Student: The target is tubulin-specific chaperone A from Eumalacostraca: MADPRLKSLRIKTGVLKRTYKETISYQNEAAKIQEKIKKMQEDGEDVFYVKKQDGLLQETQSVIVDCQRRLNIAYADVSKLVQDETELEEAEEYIAAKAALEEAKALATA

The starting minibinder is: SSSVLSEEERERGERISGAIGEEYMARAEEEPNFDDESVEAILKEVRERLKAQGVSPKIIASFIWAFEDELEARIP

Predicted structure:
């Protein structure tokens, strides 16, 4: 009989880890778009094309805000499981959850 | 009301997302050992296909998060 608490740990940890990677990925994408805009402006490119890149940047930044919100929720969900299920502390799922919390801590609590 | 171009892009992105979602959900329903790694693989593939179709980042993210919830509900 599978322990449903281990399943919950595994699923919630997966959400946390994916959301963390997504947030970093979108932040990196936004930084790349910002550098592209800077280069286009320095090169004197048509303002129409610069403005389209700025629209993409704004959309990407909006996604980062949404990612941060989802990351905070996922972090809280995993934190609660780790706090509530200390009797599972030797299970692989529990250990992985703690590792994911440590990795995401600075970004999730910022 | 809203911009016609923005509205058309949103409707197109939502239509494409829906079709791809139905395709992958049908495949997920037939997968014998569906687990959290299955979810990760599907989401990666879906995201790549949506980007290739020119769907905006906001629509992709919104769809992916809702679709993730649907897929995870299938884990036994």
């Amino acid at each position: 009989m599978a322990d449903p608490r281990l399943k919950s740990l595994r699923i919630k940890t997966g959400v946390l880890k994916r959301t963390y990677k997504e947030t970093i990925s979108y932040q990196n994408e936004a930084a790349k778009i910002q550098e592209k805009i800077k280069k286009m402006q320095e090169d004197g490119e048509d303002v129409f094309y610069v403005k389209k890149q700025d629209g993409l940047l704004q959309e990407t930044q909006s996604v980062i805000v949404d990612c941060q919100r989802r990351l905070n929720i996922a972090y809280a969900d995993v934190s609660k499981l780790v706090q509530d299920e200390t009797e599972l502390e030797e299970a692989e799922e529990y250990i992985a959850a703690k590792a994911a919390l440590e990795e995401a801590k600075a970004l999730a609590t910022a | 009301s809203s911009s016609v171009l923005s509205e058309e892009e949103r409707e197109r992105g939502e239509r494409i997302s829906g079709a791809i979602g139905e395709e992958y959900m049908a495949r997920a329903e037939e997968e014998p050992n569906f687990d959290d790694e299955s979810v990760e693989a599907i989401l990666k593939e879906v995201r790549e296909r949506l980007k290739a179709q020119g769907v905006s980042p906001k629509i992709i993210a919104s769809f992916i998060w809702a679709f993730e919830d649907e897929l995870e509900a299938r884990i036994p």

All structures and binding outcomes here are computed predictions, with nothing measured in a lab. What happens with Lys44Asp + Pro57Val?

Tutor: The modelled interaction gets stronger, and this becomes the running best. In the binder's third helix, Pro57 rested against the target's Leu56, whereas Val57 meets its Tyr26, Glu59 and Val63. Valine's branched, nonpolar side chain plausibly suits that patch. Position 44, in the second helix, has no lasting contact either way, and binder Arg47 loses its hydrogen bond to target Tyr26. Valine is the likelier contributor, though the edits aren't separated.

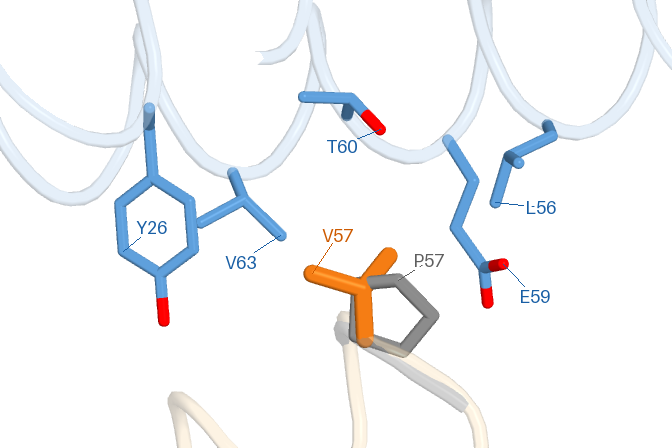
Pro57Val beside Tyr26, Leu56, Glu59 and Val63, with the old side chain gray, the new one orange and target residues blue. In every panel, a dashed line is a polar contact in that particular model; the text goes by what most predictions agree on, which may be fewer bonds.

Student: Building on that, what about Ser56Arg + Ile75Met?

Tutor: Predicted binding is essentially unchanged, so neither edit is kept. Both sit in binder loops. Arg56 replaces serine's hydrogen bond to target Glu59 with a salt bridge, while Met75 keeps the backbone hydrogen bond to target Lys7 and also leans on Ile11. Extra contacts need not add up to a gain.

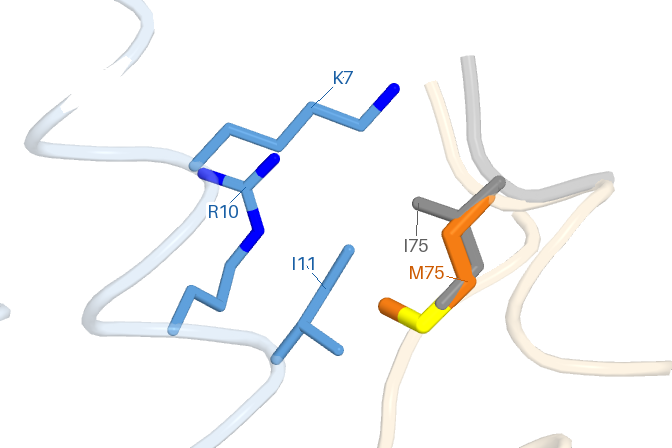
Ile75Met near the target's Lys7, Arg10 and Ile11.

Student: And Asp69Glu + Ile75Val?

Tutor: That gives a predicted loss. Asp69, in the binder's third helix, only grazed target Arg70, and Glu69 finds no regular partner. Val75 preserves the backbone bond to target Lys7, while binder Lys58 stops lying against target Glu59. These small changes don't clearly explain the result.

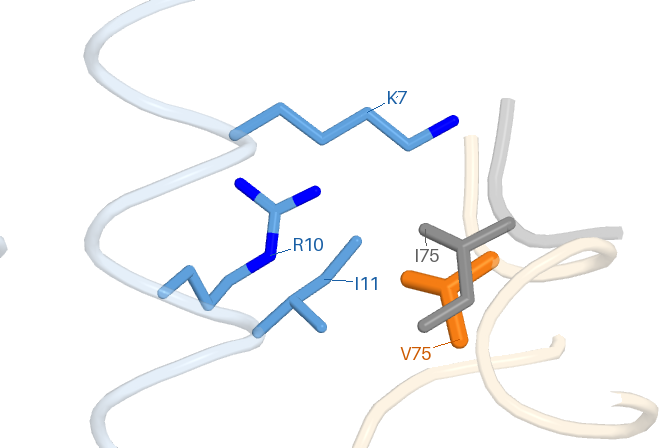
Ile75Val with the target's Lys7, Arg10 and Ile11.

Student: How does Asp36Asn + Lys58Met fare?

Tutor: Predicted binding is improved, and both edits join the running best. In the second helix, Asp36 had a salt bridge with target Arg18; Asn36 hydrogen-bonds to that arginine and to the backbone of target Arg10. An amide can donate as well as accept hydrogen bonds, which may help. In the third helix, Met58 keeps lysine's contact with target Glu59 but gives up Ser62 and Val63. Binder Val39 also settles against target Arg18, and binder Trp65 against Glu22 and Val63. The credit belongs to the pair.

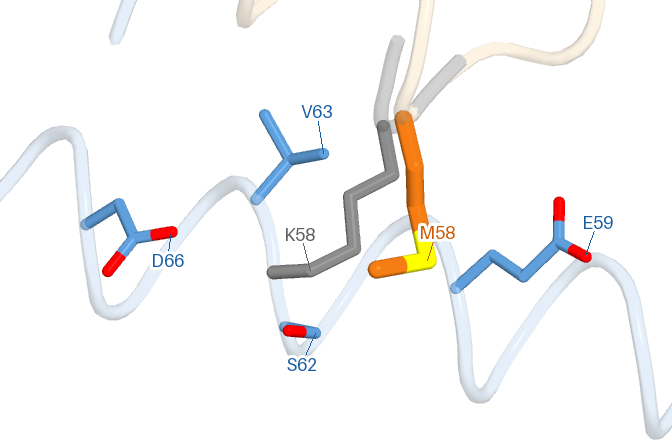
Lys58Met alongside the target's Glu59, Ser62, Val63 and Asp66.

Student: What does Ser38His + Ser56Ala do?

Tutor: It makes no real difference to predicted binding, and the running best stands. Position 38, in the second helix, stays clear of the target, and Ala56 brushes target Glu59 as serine did. A salt bridge appears between binder Asp35 and target Arg10, without evident benefit. Both edited positions seem peripheral.

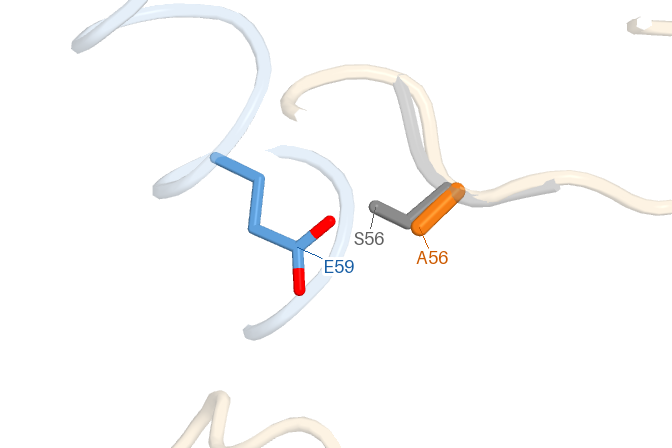
Ser56Ala next to the target's Glu59.

Student: Next is Ala61Asn + Glu68Trp.

Tutor: The modelled interaction gets much weaker. Both are in the third helix. Asn61 retains alanine's contact with target Val63 and adds a hydrogen bond to Asp66. Trp68 lies against target Val15 and Arg18, but cannot replace glutamate's salt bridge to that arginine. Binder Asn36 and Val39 also lose Arg18, so the added bulk may disturb the whole arrangement around it.

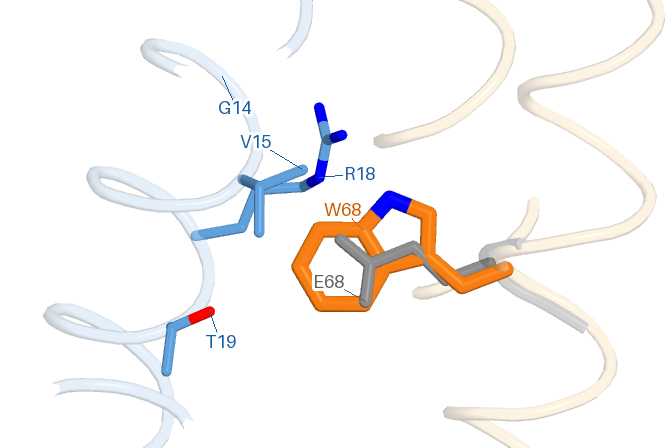
Glu68Trp among the target's Gly14, Val15, Arg18 and Thr19.

Student: What about Glu72Lys + Ile75Pro?

Tutor: A large predicted loss follows, with no reliable placement of the binder, so the new contacts are unknown. Glu72, in the third helix, formed a salt bridge with target Arg18, which lysine would be expected to repel. Ile75 touched target Ile11 and bonded through its backbone to Lys7, and proline may constrain that loop unfavorably. Either edit could be responsible.

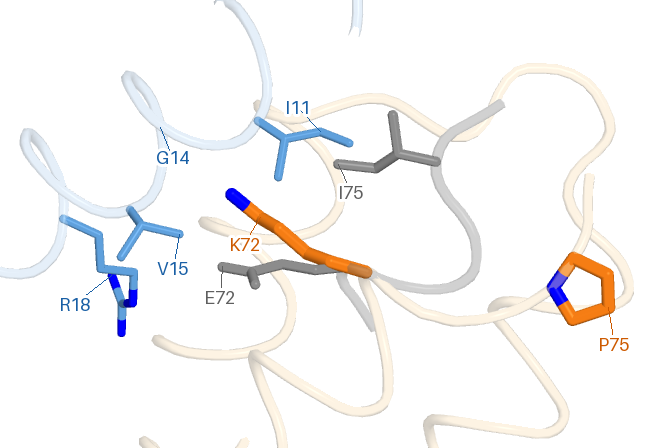
Glu72Lys + Ile75Pro with the target's Ile11, Gly14, Val15 and Arg18.

Student: And Glu40Trp + Glu68Ser?

Tutor: Predicted binding is reduced. Glu40, in the second helix, lay along target Arg18 and formed a salt bridge with Lys21; Trp40 touches Lys17 and Arg18 without that charge pairing. Ser68 hardly reaches Arg18. Removing these acids probably leaves the target's basic patch less well matched.

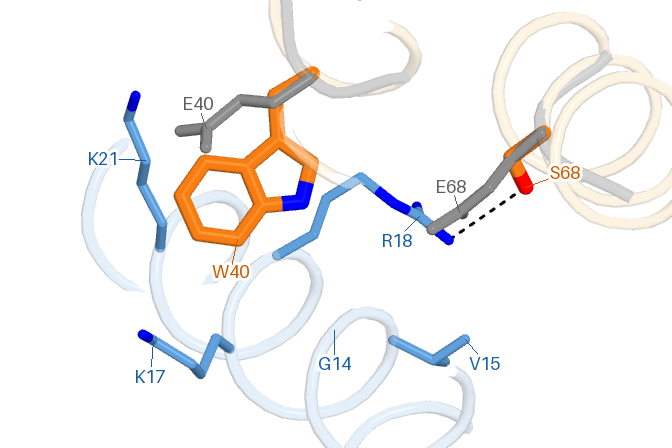
Glu40Trp + Glu68Ser near the target's Lys17, Arg18 and Lys21.

Student: How about Arg47Leu + Glu68Gln?

Tutor: Here the predicted loss is large, and the binder shifts on the target. Arg47, in the second helix, had a salt bridge to target Glu22, which Leu47 only skims. Gln68 leaves target Arg18 to touch Val15 and hydrogen-bond to Thr19. Binder Glu40 also switches from target Lys21 to Arg18. The original charge pairs may help hold the helices in register.

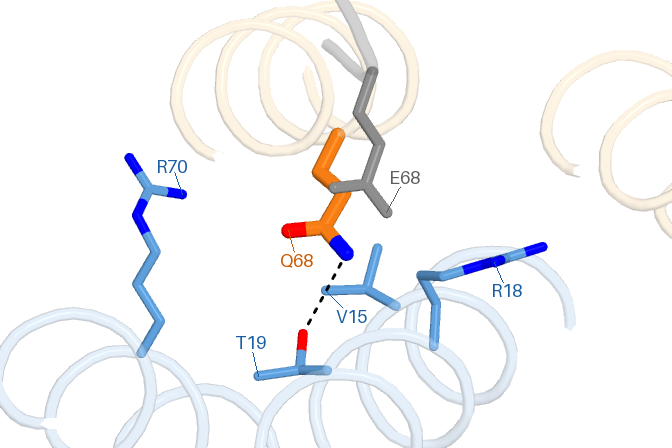
Glu68Gln amid the target's Val15, Arg18, Thr19 and Arg70.

Student: What comes of Glu68Arg + Pro76Gln?

Tutor: Predicted binding is sharply reduced. Arg68 finds a salt bridge with target Glu22, but puts a positive charge beside Arg18, where glutamate had complemented it. Binder Asn36 and Val39 lose Arg18 too. At the binder's tip, Pro76 scarcely met target Lys7 and Arg10, and Gln76 holds no contact, so the charge reversal is the likelier cause.

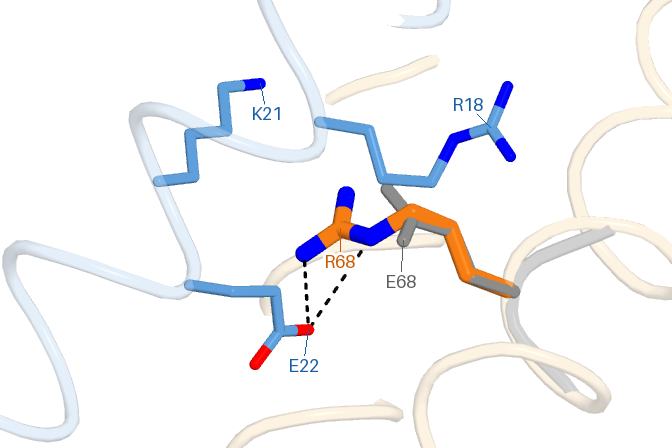
Glu68Arg near the target's Arg18, Lys21 and Glu22, with the old binder laid onto the new pose.

Student: And Glu68Gln + Pro76Tyr?

Tutor: The modelled interaction gets weaker. This time Gln68 stays against target Arg18 and hydrogen-bonds to it, while Tyr76 gains a backbone hydrogen bond to target Arg10. Glutamine has nearly glutamate's shape, so the charge itself may matter. The loss is smaller than when Gln68 came with Leu47, hinting that Arg47 contributes too.

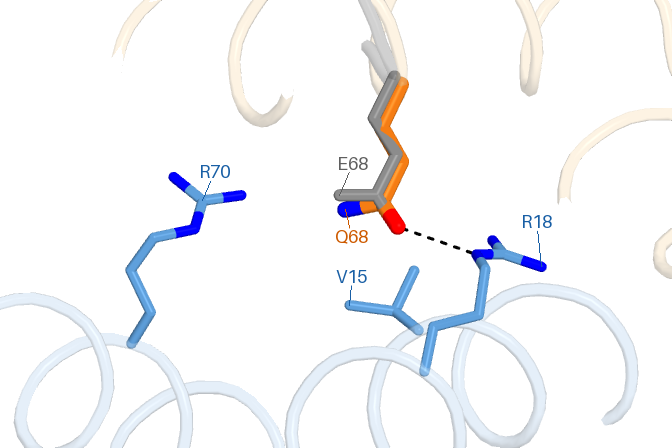
Glu68Gln with the target's Val15, Arg18 and Arg70.

Student: What does Ser56Asp + Trp65Arg give?

Tutor: Predicted binding holds about level, and the running best stays. Trp65, in the third helix, hydrogen-bonded to target Glu22 and spread across it, Val63, Asp66, Cys67 and Arg70. Arg65 forms a salt bridge with Asp66 and lies against Arg70 despite their like charges. Its long, flat-ended side chain and new charge pair may compensate for the ring. Asp56 sits near target Glu59, another like charge, with no net cost apparent.

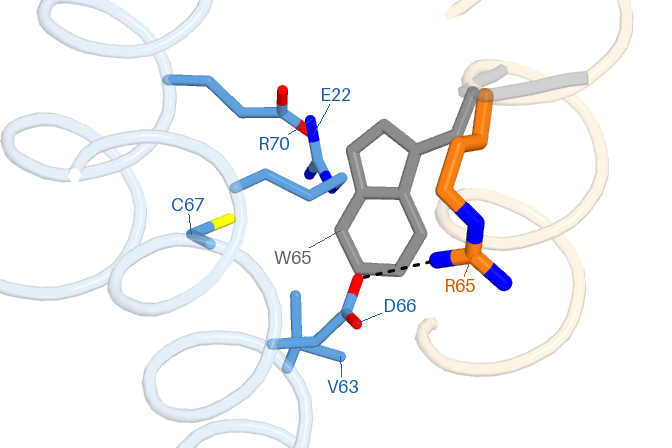
Trp65Arg facing the target's Glu22, Val63, Asp66, Cys67 and Arg70.

Student: Then Arg47Glu + Ser56Leu?

Tutor: That brings a large predicted loss. Glu47 puts a negative charge near target Glu22, arginine's former partner, and pairs with Arg18 instead. Binder Glu40 and Asp44 also form salt bridges with Arg18, while Asn36 and Val39 lose it. Leu56 only brushes target Glu59, and that position has tolerated varied replacements, so I suspect the reversal at 47.

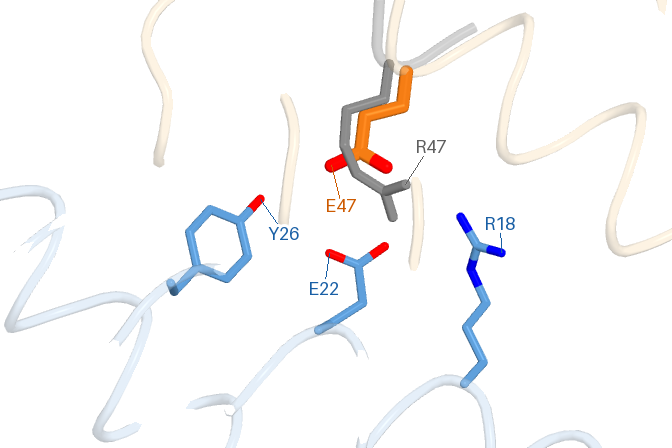
Arg47Glu beside the target's Arg18, Glu22 and Tyr26.

Student: How does Glu40Phe + Trp65Tyr do?

Tutor: The modelled interaction weakens greatly. Phe40 still touches target Arg18 but has no salt bridge to Lys21. Tyr65 retains only target Arg70 from tryptophan's broad footprint, losing the Glu22 hydrogen bond. Unlike Arg65, it offers no charge pair in return. Aromatic character alone seems insufficient, though the blame can't be divided.

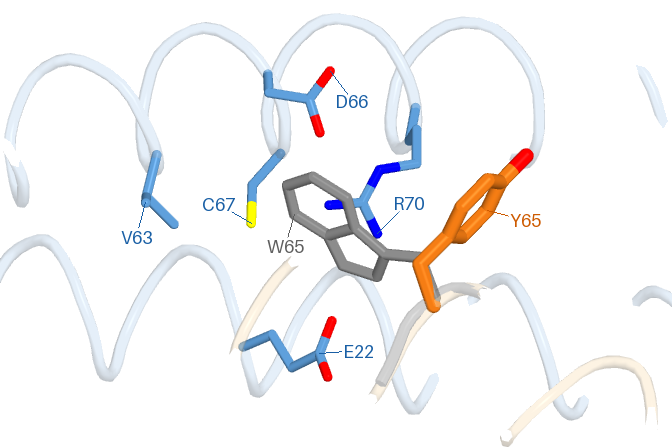
Trp65Tyr with the target's Glu22, Val63, Asp66, Cys67 and Arg70.

Student: What about Asn36Asp + Val57Asn?

Tutor: Predicted binding drops steeply. Asp36 exchanges asparagine's hydrogen bonds for salt bridges with target Lys17 and Arg18. Asn57 keeps target Tyr26, but leaves Glu59 and hydrogen-bonds to Glu29. Farther along, binder Glu72 moves from target Arg18 to Lys12, and Ile75 loses its bond to Lys7. Since Asp36 reverses an earlier edit, both changes may contribute, with a polar side chain perhaps fitting poorly at 57.

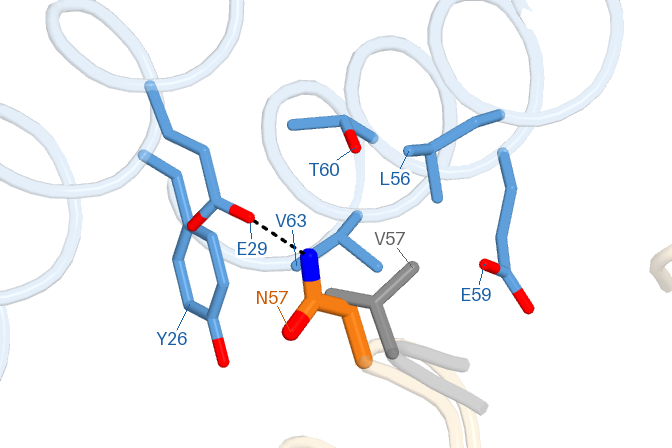
Val57Asn near the target's Tyr26, Glu29, Glu59 and Val63.

Student: And Val39Gln + Ala61His?

Tutor: The predicted loss is severe. In the second helix, Gln39 hydrogen-bonds to target Arg18 where valine rested against it, and binder Asn36 loses its own bond there. His61 keeps target Val63 and bonds to Asp66, while binder Trp65 loses target Glu22. As with Asn61, a larger residue may crowd a spot that suits alanine, though neither appears alone.

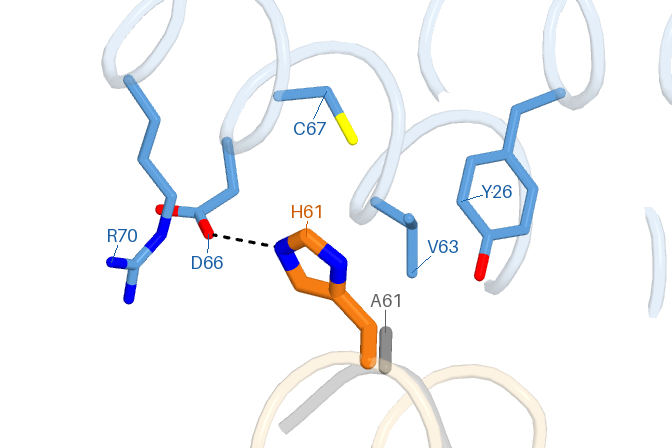
Ala61His among the target's Tyr26, Val63, Asp66, Cys67 and Arg70.

Student: What happens with Trp65Gln + Glu72Tyr?

Tutor: The modelled interaction is far weaker. Gln65 hydrogen-bonds to target Asp66 and touches Arg70, covering much less than tryptophan. Tyr72 lies over target Ile11, Gly14 and Val15 but forfeits the Arg18 salt bridge. Binder Arg47 also loses its pairing with target Glu22. The new nonpolar contacts apparently can't offset all this.

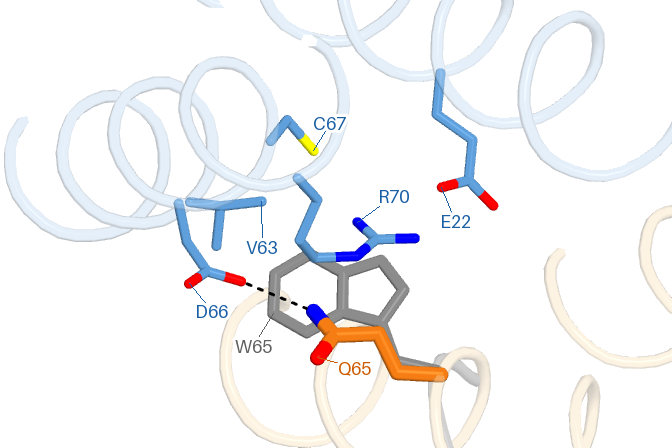
Trp65Gln opposite the target's Glu22, Val63, Asp66, Cys67 and Arg70.

Student: And Met58Ala + Glu68Arg?

Tutor: Predicted binding is greatly reduced, and no trustworthy bound arrangement emerges. Alanine shortens the side chain that met target Glu59, and arginine replaces an acid paired with target Arg18. Repulsion would fit the earlier Arg68 result, but there are no dependable new contacts to confirm it.

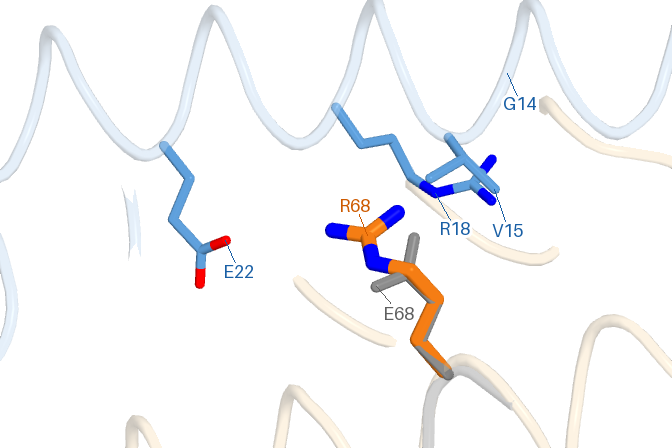
Glu68Arg near the target's Val15, Arg18 and Glu22, with the variant laid onto the earlier design's pose.

Student: Which design comes out best overall?

Tutor: The one carrying Asp36Asn + Lys44Asp + Pro57Val + Lys58Met, with a large predicted gain over the start and a confidently modelled interface: SSSVLSEEERERGERISGAIGEEYMARAEEEPNFDNESVEAILDEVRERLKAQGVSVMIIASFIWAFEDELEARIP

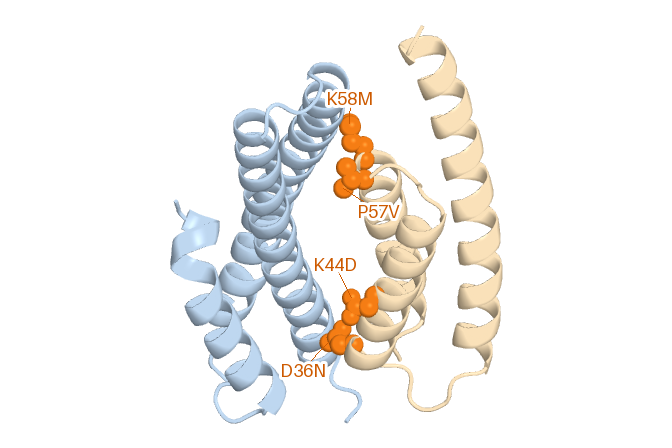
The final complex, with the target pale blue, the binder pale orange and side chains that differ from the start as orange spheres.

Student: So what does this target want from a binder?

Tutor: The predictions favor surrounding the target's Arg18 with the binder's acidic Glu68 and Glu72, the amide of Asn36 and a compact Val39. They also favor Glu40 reaching target Lys21, and a positive Arg47 facing target Glu22.

Along the binder's third helix, they favor nonpolar Val57 against target Tyr26, Met58 against Glu59, and small Ala61 against Val63. Position 65 suits tryptophan's broad coverage, although arginine paired with target Asp66 does about as well. Binder Ile75 holds the far end at target Lys7 and Ile11, while positions 38 and 56 look permissive.

They argue against removing or reversing the charges at binder positions 40, 47, 68 and 72, enlarging 61, or putting tyrosine or glutamine at 65. Since the edits all come in pairs, these individual preferences remain inferences.